Researcher: The target is an IrrE N-terminal-like domain-containing protein from Campylobacterales.

Target sequence: MSEARYTKEQISNLAADVLEFYSNKQYPVKVLSIAHNLGLQVFKTTFSRDDVSGMLKAQEAKIYIAESDGIRRQRFSIAHEIGHYVLHYKGNIFAEKEEKKHISYRNNLSSLGFSIKEIEANFFAANLLMPQDRVKELYEQGFSLYEIADFFQVSYAAMAHRFDFLGYD

Starting minibinder sequence: EEDDEDLTEEERERRRAGREAVRLFVRIARRILAEHGATRATRLALFFLYLAFVAFLRQLGVSKSEDELRREFRSIMR

Structure prediction before any mutation:
């Protein structure tokens, strides 16, 4: 599909750089502030399709998220669209104005495992919202998955996936 | 990585291109900062310049230069 895929290390490094230079380094991560510092506006909207969780209009620097989603899902959706902006908007500085919008569907396409860009954006969002070193610190202090998810204000499912990736029980 | 006997001329050229790209990035970034200062707009422009060079080095597959690019970017942005 894409000729040049990002490695997990590259995505982790980019998310870490965004956190270092475009966040206030407070937790839970203030994802709206990061979007703002990257020049993005975030809008809550009612999509005409119930299966749409977010949309990025990259050339307009606008993110739209589903108002009906719970707050933790909304935070993940924003981080996911930031991921598309950082990883997949090739025309941000030098490219043509080709991609007017990107529509992100709730889990249906990403669960199929065939959308490389969705997998990459999900991994970026996970790294942005649940930084490995901070998760490790809390895990080693004995906090449960649920306590750590609450600390980062992410869903329990998202933290469970993060634990699985990091090799935590 | 510096195992010279295993490197093809194509691999040596890719590594040279990677080193040149990092030097070019640093020169451009430093010039932009010198001419415009470390404003919010300038820092954002530098980030997207960095992303372009990440994409270029990714296509080359030269991990040493990718690591060096990131170190230089982080140093410039501090």
């Amino acid at each position: 599909m894409s000729e040049a895929r990002y490695t997990k290390e590259q995505i982790s490094n980019l998310a870490a750089d965004v956190l270092e230079f475009y966040s206030n380094k407070q937790y839970p991560v203030k994802v709206l502030s990061i979007a703002h510092n990257l020049g993005l506006q975030v809008f809550k909207t009612t999509f005409s399709r119930d299966d749409v969780s977010g949309m990025l209009k990259a050339q307009e620097a606008k993110i739209y998220i589903a108002e009906s989603d719970g707050i933790r899902r909304q935070r993940f959706s924003i981080a996911h669209e930031i991921g598309h902006y950082v990883l997949h908007y090739k025309g941000n500085i030098f490219a043509e104005k080709e991609e007017k919008k990107h529509i992100s569907y709730r889990n249906n396409l990403s669960s199929l495992g065939f959308s490389i860009k969705e997998i990459e954006a999900n991994f970026f969002a996970a790294n942005l919202l649940m930084p490995q070193d901070r998760v490790k610190e809390l895990y080693e202090q004995g906090f449960s998955l649920y306590e750590i998810a609450d600390f980062f204000q992410v869903s329990y499912a998202a933290m469970a996936h993060r634990f699985d990736f990091l090799g935590y029980d | 990585e510096e195992d010279d006997e295993d490197l093809t001329e194509e691999e040596r050229e890719r590594r040279r291109a990677g080193r040149e790209a990092v030097r070019l990035f640093v020169r451009i970034a430093r010039r932009i900062l010198a001419e415009h200062g470390a404003t919010r707009a300038t820092r954002l422009a530098l980030f997207f310049l960095y992303l372009a060079f990440v994409a270029f080095l990714r296509q080359l597959g030269v991990s040493k230069s990718e690591d060096e690019l990131r170190r230089e970017f982080r140093s410039i942005m501090r």

Modeller: All the structures and binding effects we discuss are computed predictions, not measurements.

Researcher: What happens with L44F in the binder's second helix, together with R70M in its third?

Modeller: The pair is predicted to bind far worse. Originally, Leu44 rests against the target's Leu38, while Arg70 lies along the target's Asn13 and forms a salt bridge with its Asp17. The variant has no reliable placement on the target. Methionine cannot supply the charge and phenylalanine may be too bulky, but their effects can't be separated here.

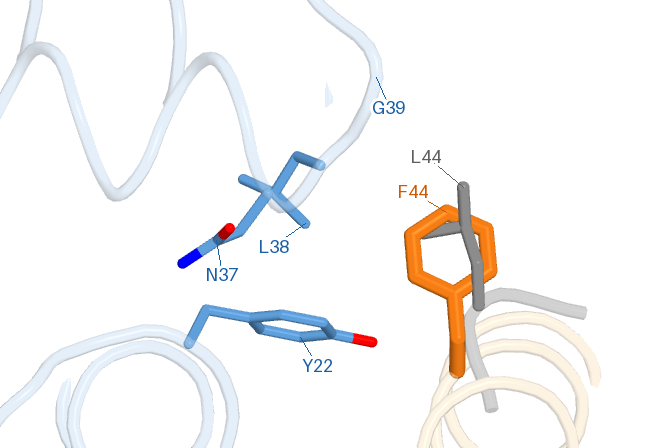
L44F near the target's Tyr22, Asn37, Leu38 and Gly39, with the old side chain gray, the new one orange and target residues blue. Here and below, any dashes link polar atoms that lie close in one sampled model; the description keeps to bonds found in a majority of the models.

Researcher: And F48V in the second helix, with R70A?

Modeller: Predicted binding is greatly reduced. Phe48 normally meets the target's Tyr85 and Asn92. Valine offers less surface, and alanine removes the charge at 70, but the modelled arrangement is too uncertain to read new contacts. Either substitution could be responsible, and we keep the starting design.

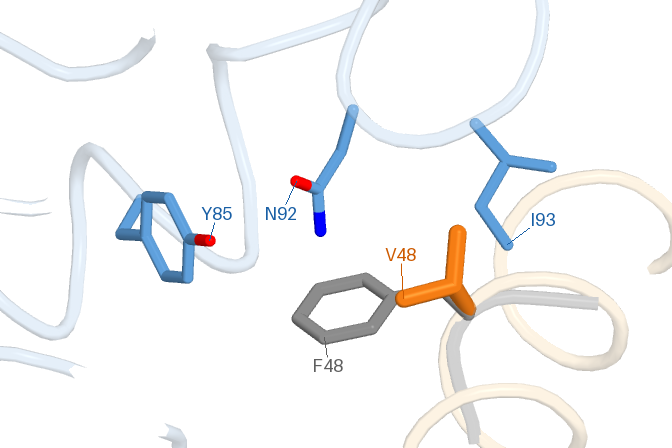
F48V, with the variant laid onto the earlier design's pose, near the target's Tyr85, Asn92 and Ile93.

Researcher: What about M77V, at the end of the third helix?

Modeller: Predicted binding is essentially unchanged. Valine touches the target's Phe21 as methionine does, so a shorter hydrophobic side chain seems sufficient. Elsewhere, the binder's Phe48 and Leu51 gain contact with the target's Lys90, and Ala52 loses the target's Phe94, to no net benefit. Met77 stays.

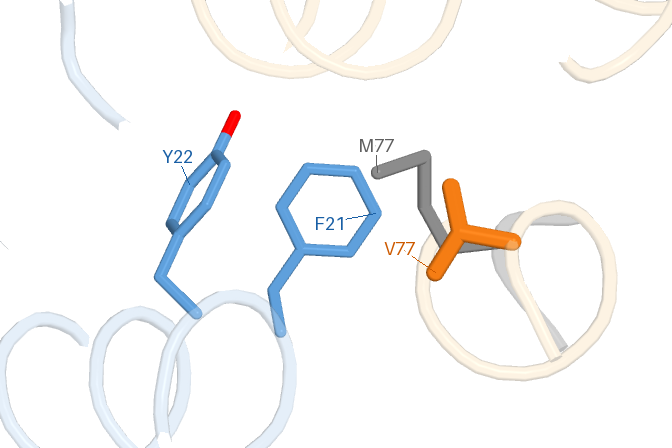
M77V beside the target's Phe21 and Tyr22.

Researcher: How does R70Y fare alone?

Modeller: It is predicted to destabilize the complex severely. Tyrosine can donate a hydrogen bond but has no positive charge for the target's Asp17, and no dependable binding geometry emerges. Changing Arg70 is therefore enough for a large loss, which suggests it may also account for both double variants.

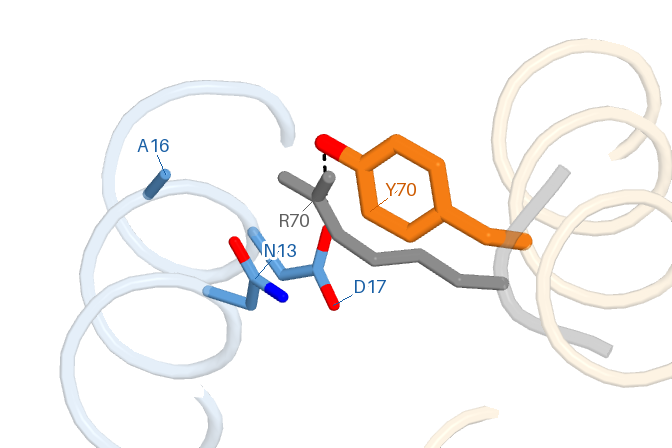
R70Y near the target's Asn13, Ala16 and Asp17.

Researcher: What does M77I do?

Modeller: It is expected to make little difference. Isoleucine also leans against the target's Phe21, so branched and unbranched hydrophobic side chains both appear to suit this spot. The same contacts with the target's Lys90 appear, the one with its Phe94 goes, and the binder's Ala55 meets the target's Gly91. The starting design remains the best design so far.

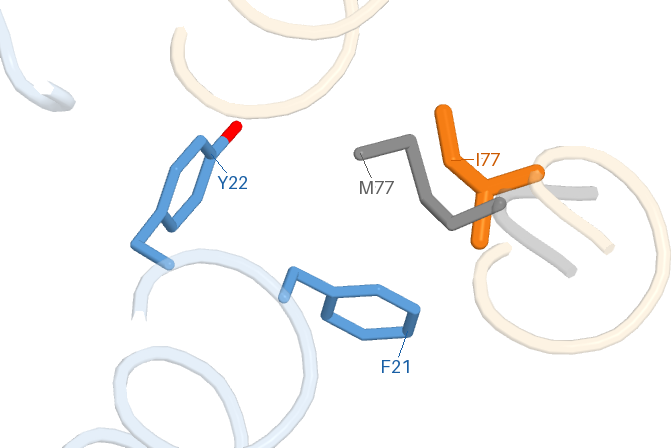
M77I beside the target's Phe21 and Tyr22.

Researcher: And F47I, in the second helix?

Modeller: That is expected to hurt badly. Phe47 sits in a hydrophobic patch formed by the target's Val18, Tyr22, Leu38 and Val86, and with isoleucine the binder's position becomes uncertain. Hydrophobicity alone seems insufficient here. The broad, flat ring probably fills space that a smaller, branched side chain cannot.

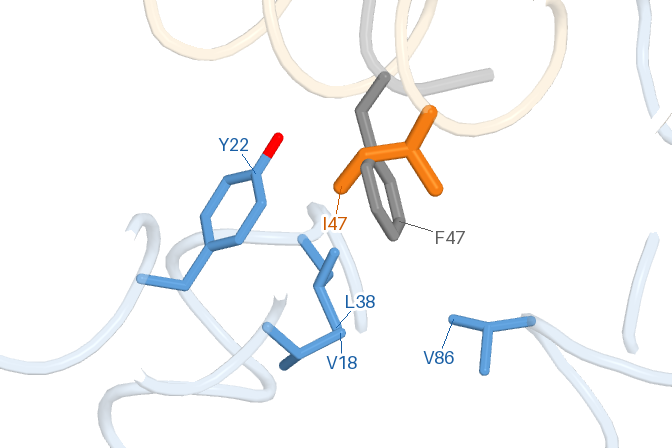
F47I among the target's Val18, Tyr22, Leu38 and Val86.

Researcher: What about its neighbour, with F48M?

Modeller: This variant is predicted to bind about as well as the start. Methionine keeps the contact with the target's Tyr85 and gives up the one with Asn92. A ring is apparently optional here if a sizeable hydrophobic side chain replaces it. With nothing gained, Phe48 stays.

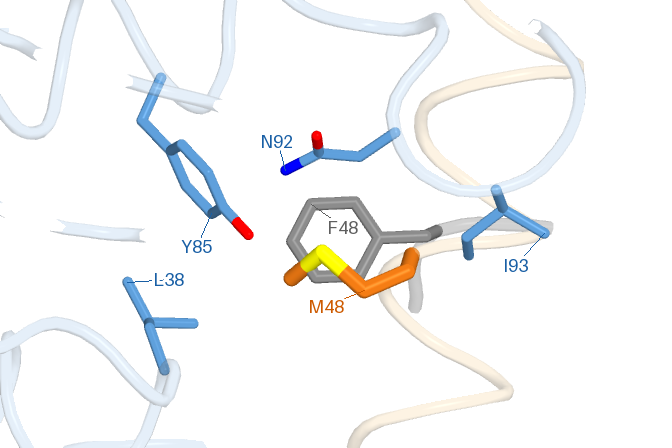
F48M near the target's Leu38, Tyr85, Asn92 and Ile93.

Researcher: What comes of R40S, early in the second helix?

Modeller: It is expected to help, and this variant becomes the best design so far. Arg40 only grazes the target's His36 and Asn37, and serine makes no lasting contact. The binder gains contacts with the target's Lys90 and Gly91 and loses its Phe94, but the same shifts accompany M77I without benefit. The contacts therefore don't explain the improvement.

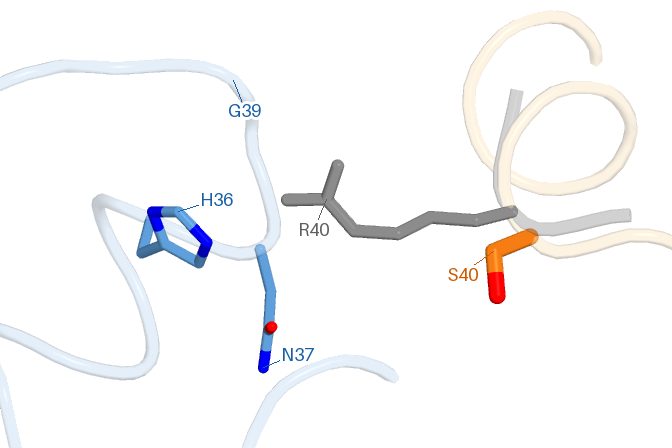
R40S near the target's His36, Asn37 and Gly39.

Researcher: With Ser40 in place, what does R74Y do in the third helix?

Modeller: Predicted binding is improved. Arg74 forms salt bridges with the target's Asp17 and Glu20 and touches its Phe21. Tyrosine lies against all three and hydrogen-bonds to Asp17, which the binder's Tyr50 now also presses against. The closer fit plausibly outweighs losing the salt bridges and two hydrogen bonds, from the binder's Arg43 to the target's Tyr22 and from its Arg70 to the target's Asn13. Tyr74 is carried forward.

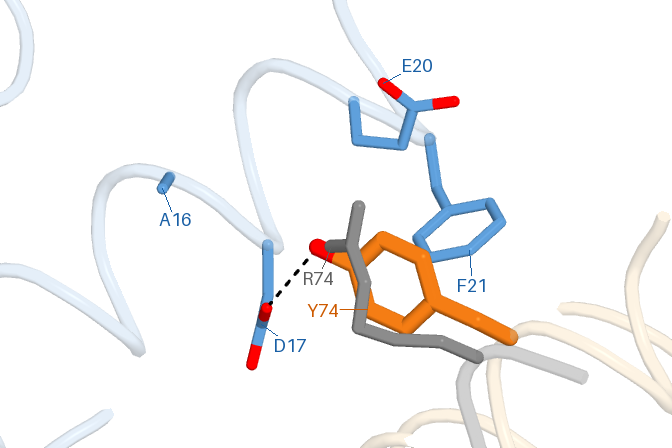
R74Y near the target's Ala16, Asp17, Glu20 and Phe21.

Researcher: And R58L, toward the end of the second helix?

Modeller: The variant is predicted to bind much worse. In the best design so far, Arg58 hydrogen-bonds to the target's Tyr6 and to the backbone of its Ala4 and Gly91. Leucine still touches the target's Tyr6 and Gln10, but its side chain can make none of those bonds. Two other contacts disappear, Leu44 with the target's Tyr22 and Ala55 with its Gly91. Arginine's polar tip probably anchors this end of the helix, so we keep it.

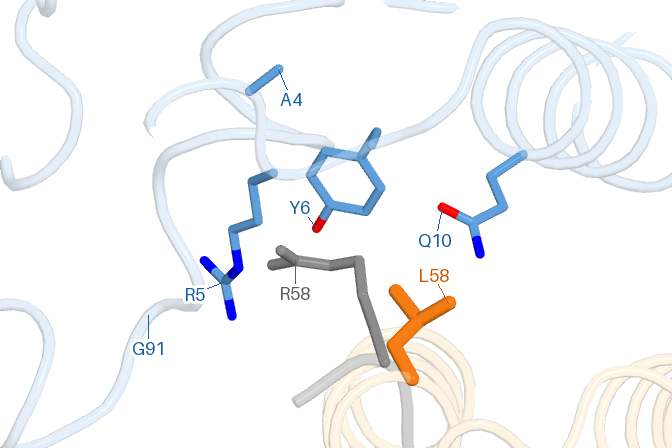
R58L near the target's Ala4, Arg5, Tyr6, Gln10 and Gly91.

Researcher: What happens with R70Q?

Modeller: Predicted binding is sharply reduced. Glutamine hydrogen-bonds to the target's Asp17, but the salt bridge and the contact with its Asn13 are gone. The binder's Ala55 and Arg58 also let go of the target's Gly91. Every replacement tried at 70 is uncharged and comes with a large loss, so arginine's charge, perhaps together with its reach, seems to be what matters.

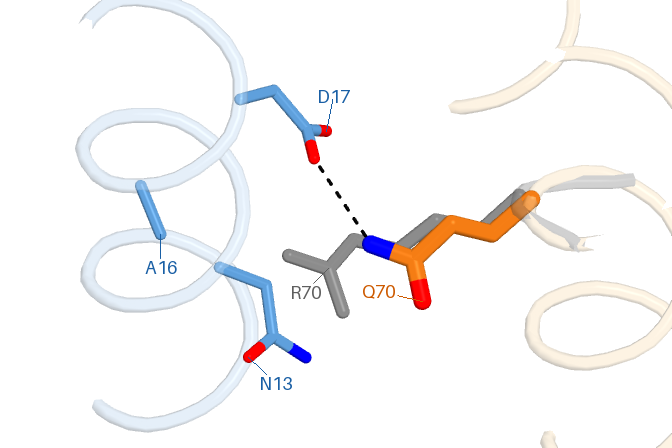
R70Q near the target's Asn13, Ala16 and Asp17.

Researcher: How about A52K in the second helix, with E66L in the third?

Modeller: Together they are predicted to stabilize the complex, and both enter the best design so far. Ala52 hardly reaches the target's Lys90 and Ile93, whereas lysine runs along Lys90 and hydrogen-bonds to the backbone of the target's Asn92. Leu66 gives up glutamate's hydrogen bond to the target's Gln10 and only brushes that residue. The binder's Arg58 now bonds to Gln10, losing its bond to the target's Gly91. Lysine's reach is a plausible source of the gain, but neither substitution is tested alone.

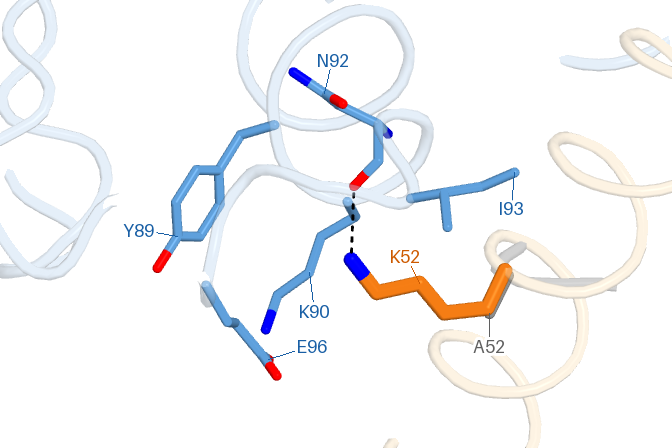
A52K near the target's Tyr89, Lys90, Asn92, Ile93 and Glu96.

Researcher: What does L44V do to that design?

Modeller: It is expected to hurt. Leu44 fits against the target's Tyr22 and Leu38, while the shorter valine only skims them and Asn37. The binder's Arg43 regains its backbone hydrogen bond with the target's Tyr22, apparently without making up the difference. Leucine's extra length seems useful, so it stays.

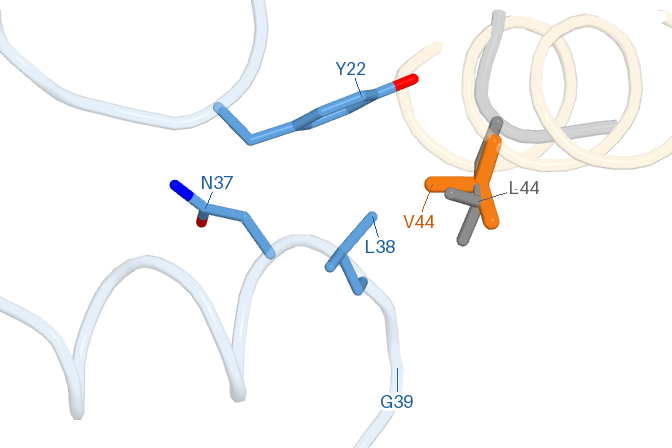
L44V near the target's Tyr22, Asn37, Leu38 and Gly39.

Researcher: And L66I?

Modeller: Predicted binding stays about level. Both side chains make only glancing contact with the target's Gln10, which probably explains why their branching matters little. The binder's Arg58 trades its hydrogen bond to Gln10 for one to the target's Tyr6. We keep Leu66.

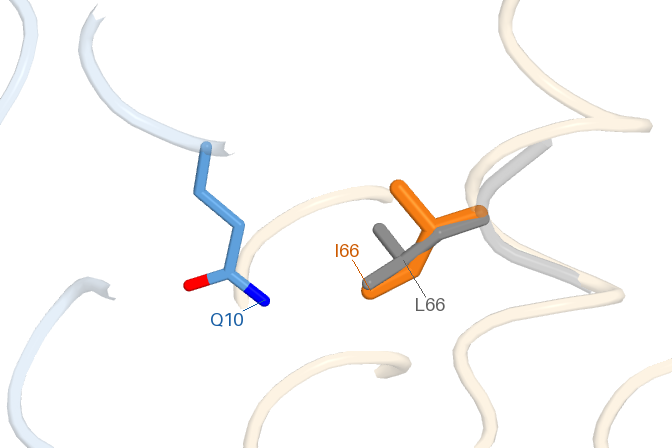
L66I beside the target's Gln10.

Researcher: What about R78K, at the binder's C-terminus?

Modeller: It is expected neither to help nor to hurt. Lysine preserves arginine's salt bridge with the target's Glu20 and also lies against that residue. The two positive side chains look interchangeable here, and Arg78 stays.

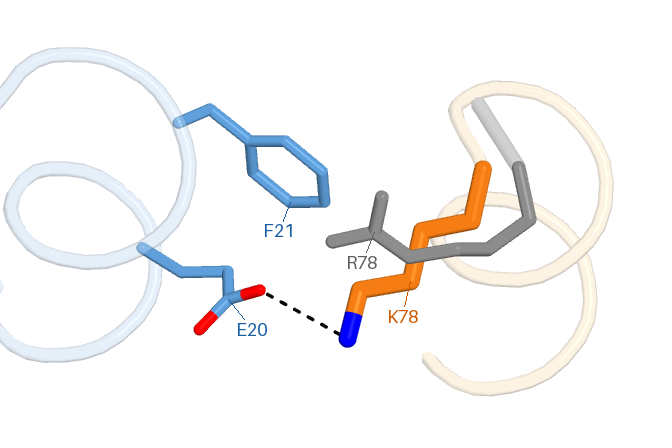
R78K beside the target's Glu20 and Phe21.

Researcher: How does Q59G fare, late in the second helix?

Modeller: The variant is predicted to bind much the same. Gln59 has only marginal contact with the target's Ile93 and Phe94, and glycine has no persistent contact at all, so there seems to be little to lose. Glycine often weakens helices, but no clear penalty shows here. Gln59 is retained.

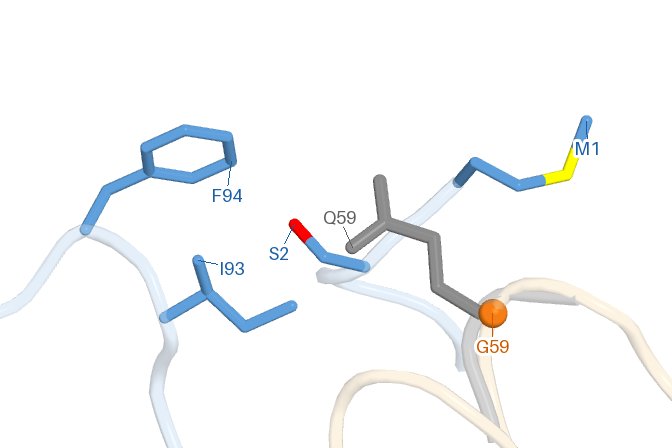
Q59G near the target's Met1, Ser2, Ile93 and Phe94.

Researcher: And R78Y?

Modeller: Predicted binding is again about unchanged. Tyrosine replaces the salt bridge to the target's Glu20 with a hydrogen bond and adds contact with its Phe21. These may offset each other, or this terminal residue may simply contribute little. The substitution is not adopted.

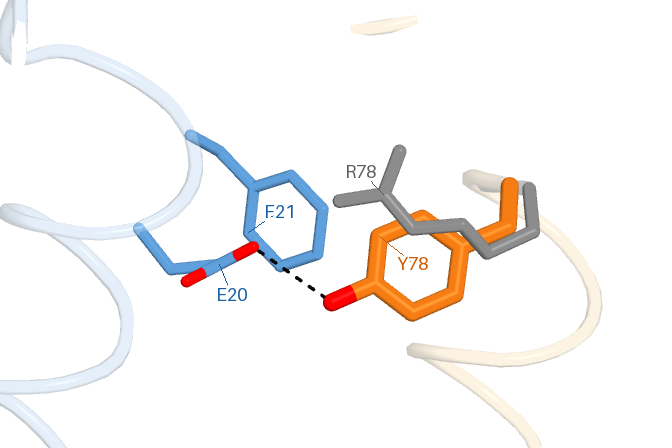
R78Y beside the target's Glu20 and Phe21.

Researcher: Which design comes out best overall?

Modeller: The one carrying R40S, A52K, E66L and R74Y. It is predicted to bind far better than the start, and its interface is modelled with confidence.

Final sequence: EEDDEDLTEEERERRRAGREAVRLFVRIARRILAEHGATSATRLALFFLYLKFVAFLRQLGVSKSLDELRREFYSIMR

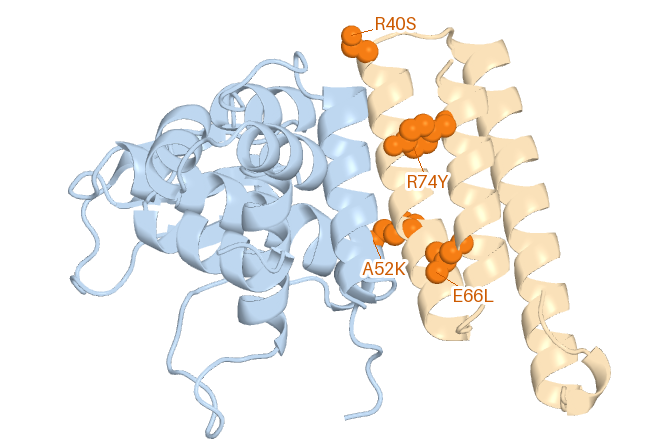
The whole final complex, with the target pale blue, the binder pale orange and the side chains that differ from the start as orange spheres.

Researcher: What does this target want from a binder?

Modeller: The predictions favor a hydrophobic centre held between polar anchors. On the binder's second helix, that means an aromatic ring at 47 for the patch around the target's Val18, Tyr22 and Leu38, with leucine at 44 and phenylalanine or methionine at 48. The anchors are Arg58, hydrogen-bonding near the target's N-terminus, and Arg70, pairing with its Asp17.

They also favor tyrosine at binder position 74, against the target's Asp17, Glu20 and Phe21, and serine over arginine at 40, for reasons the contacts leave open. Lys52, which reaches the target's Asn92 backbone, and Leu66 are favored as a pair. The binder's Tyr50, Leu51 and Phe73 also line the interface but are untested, while positions 59, 66, 77 and 78 tolerate the alternatives tried.

The changes to avoid, by these predictions, are smaller branched side chains at 44 or 47, a purely hydrophobic one at 58, and loss of the charge at 70.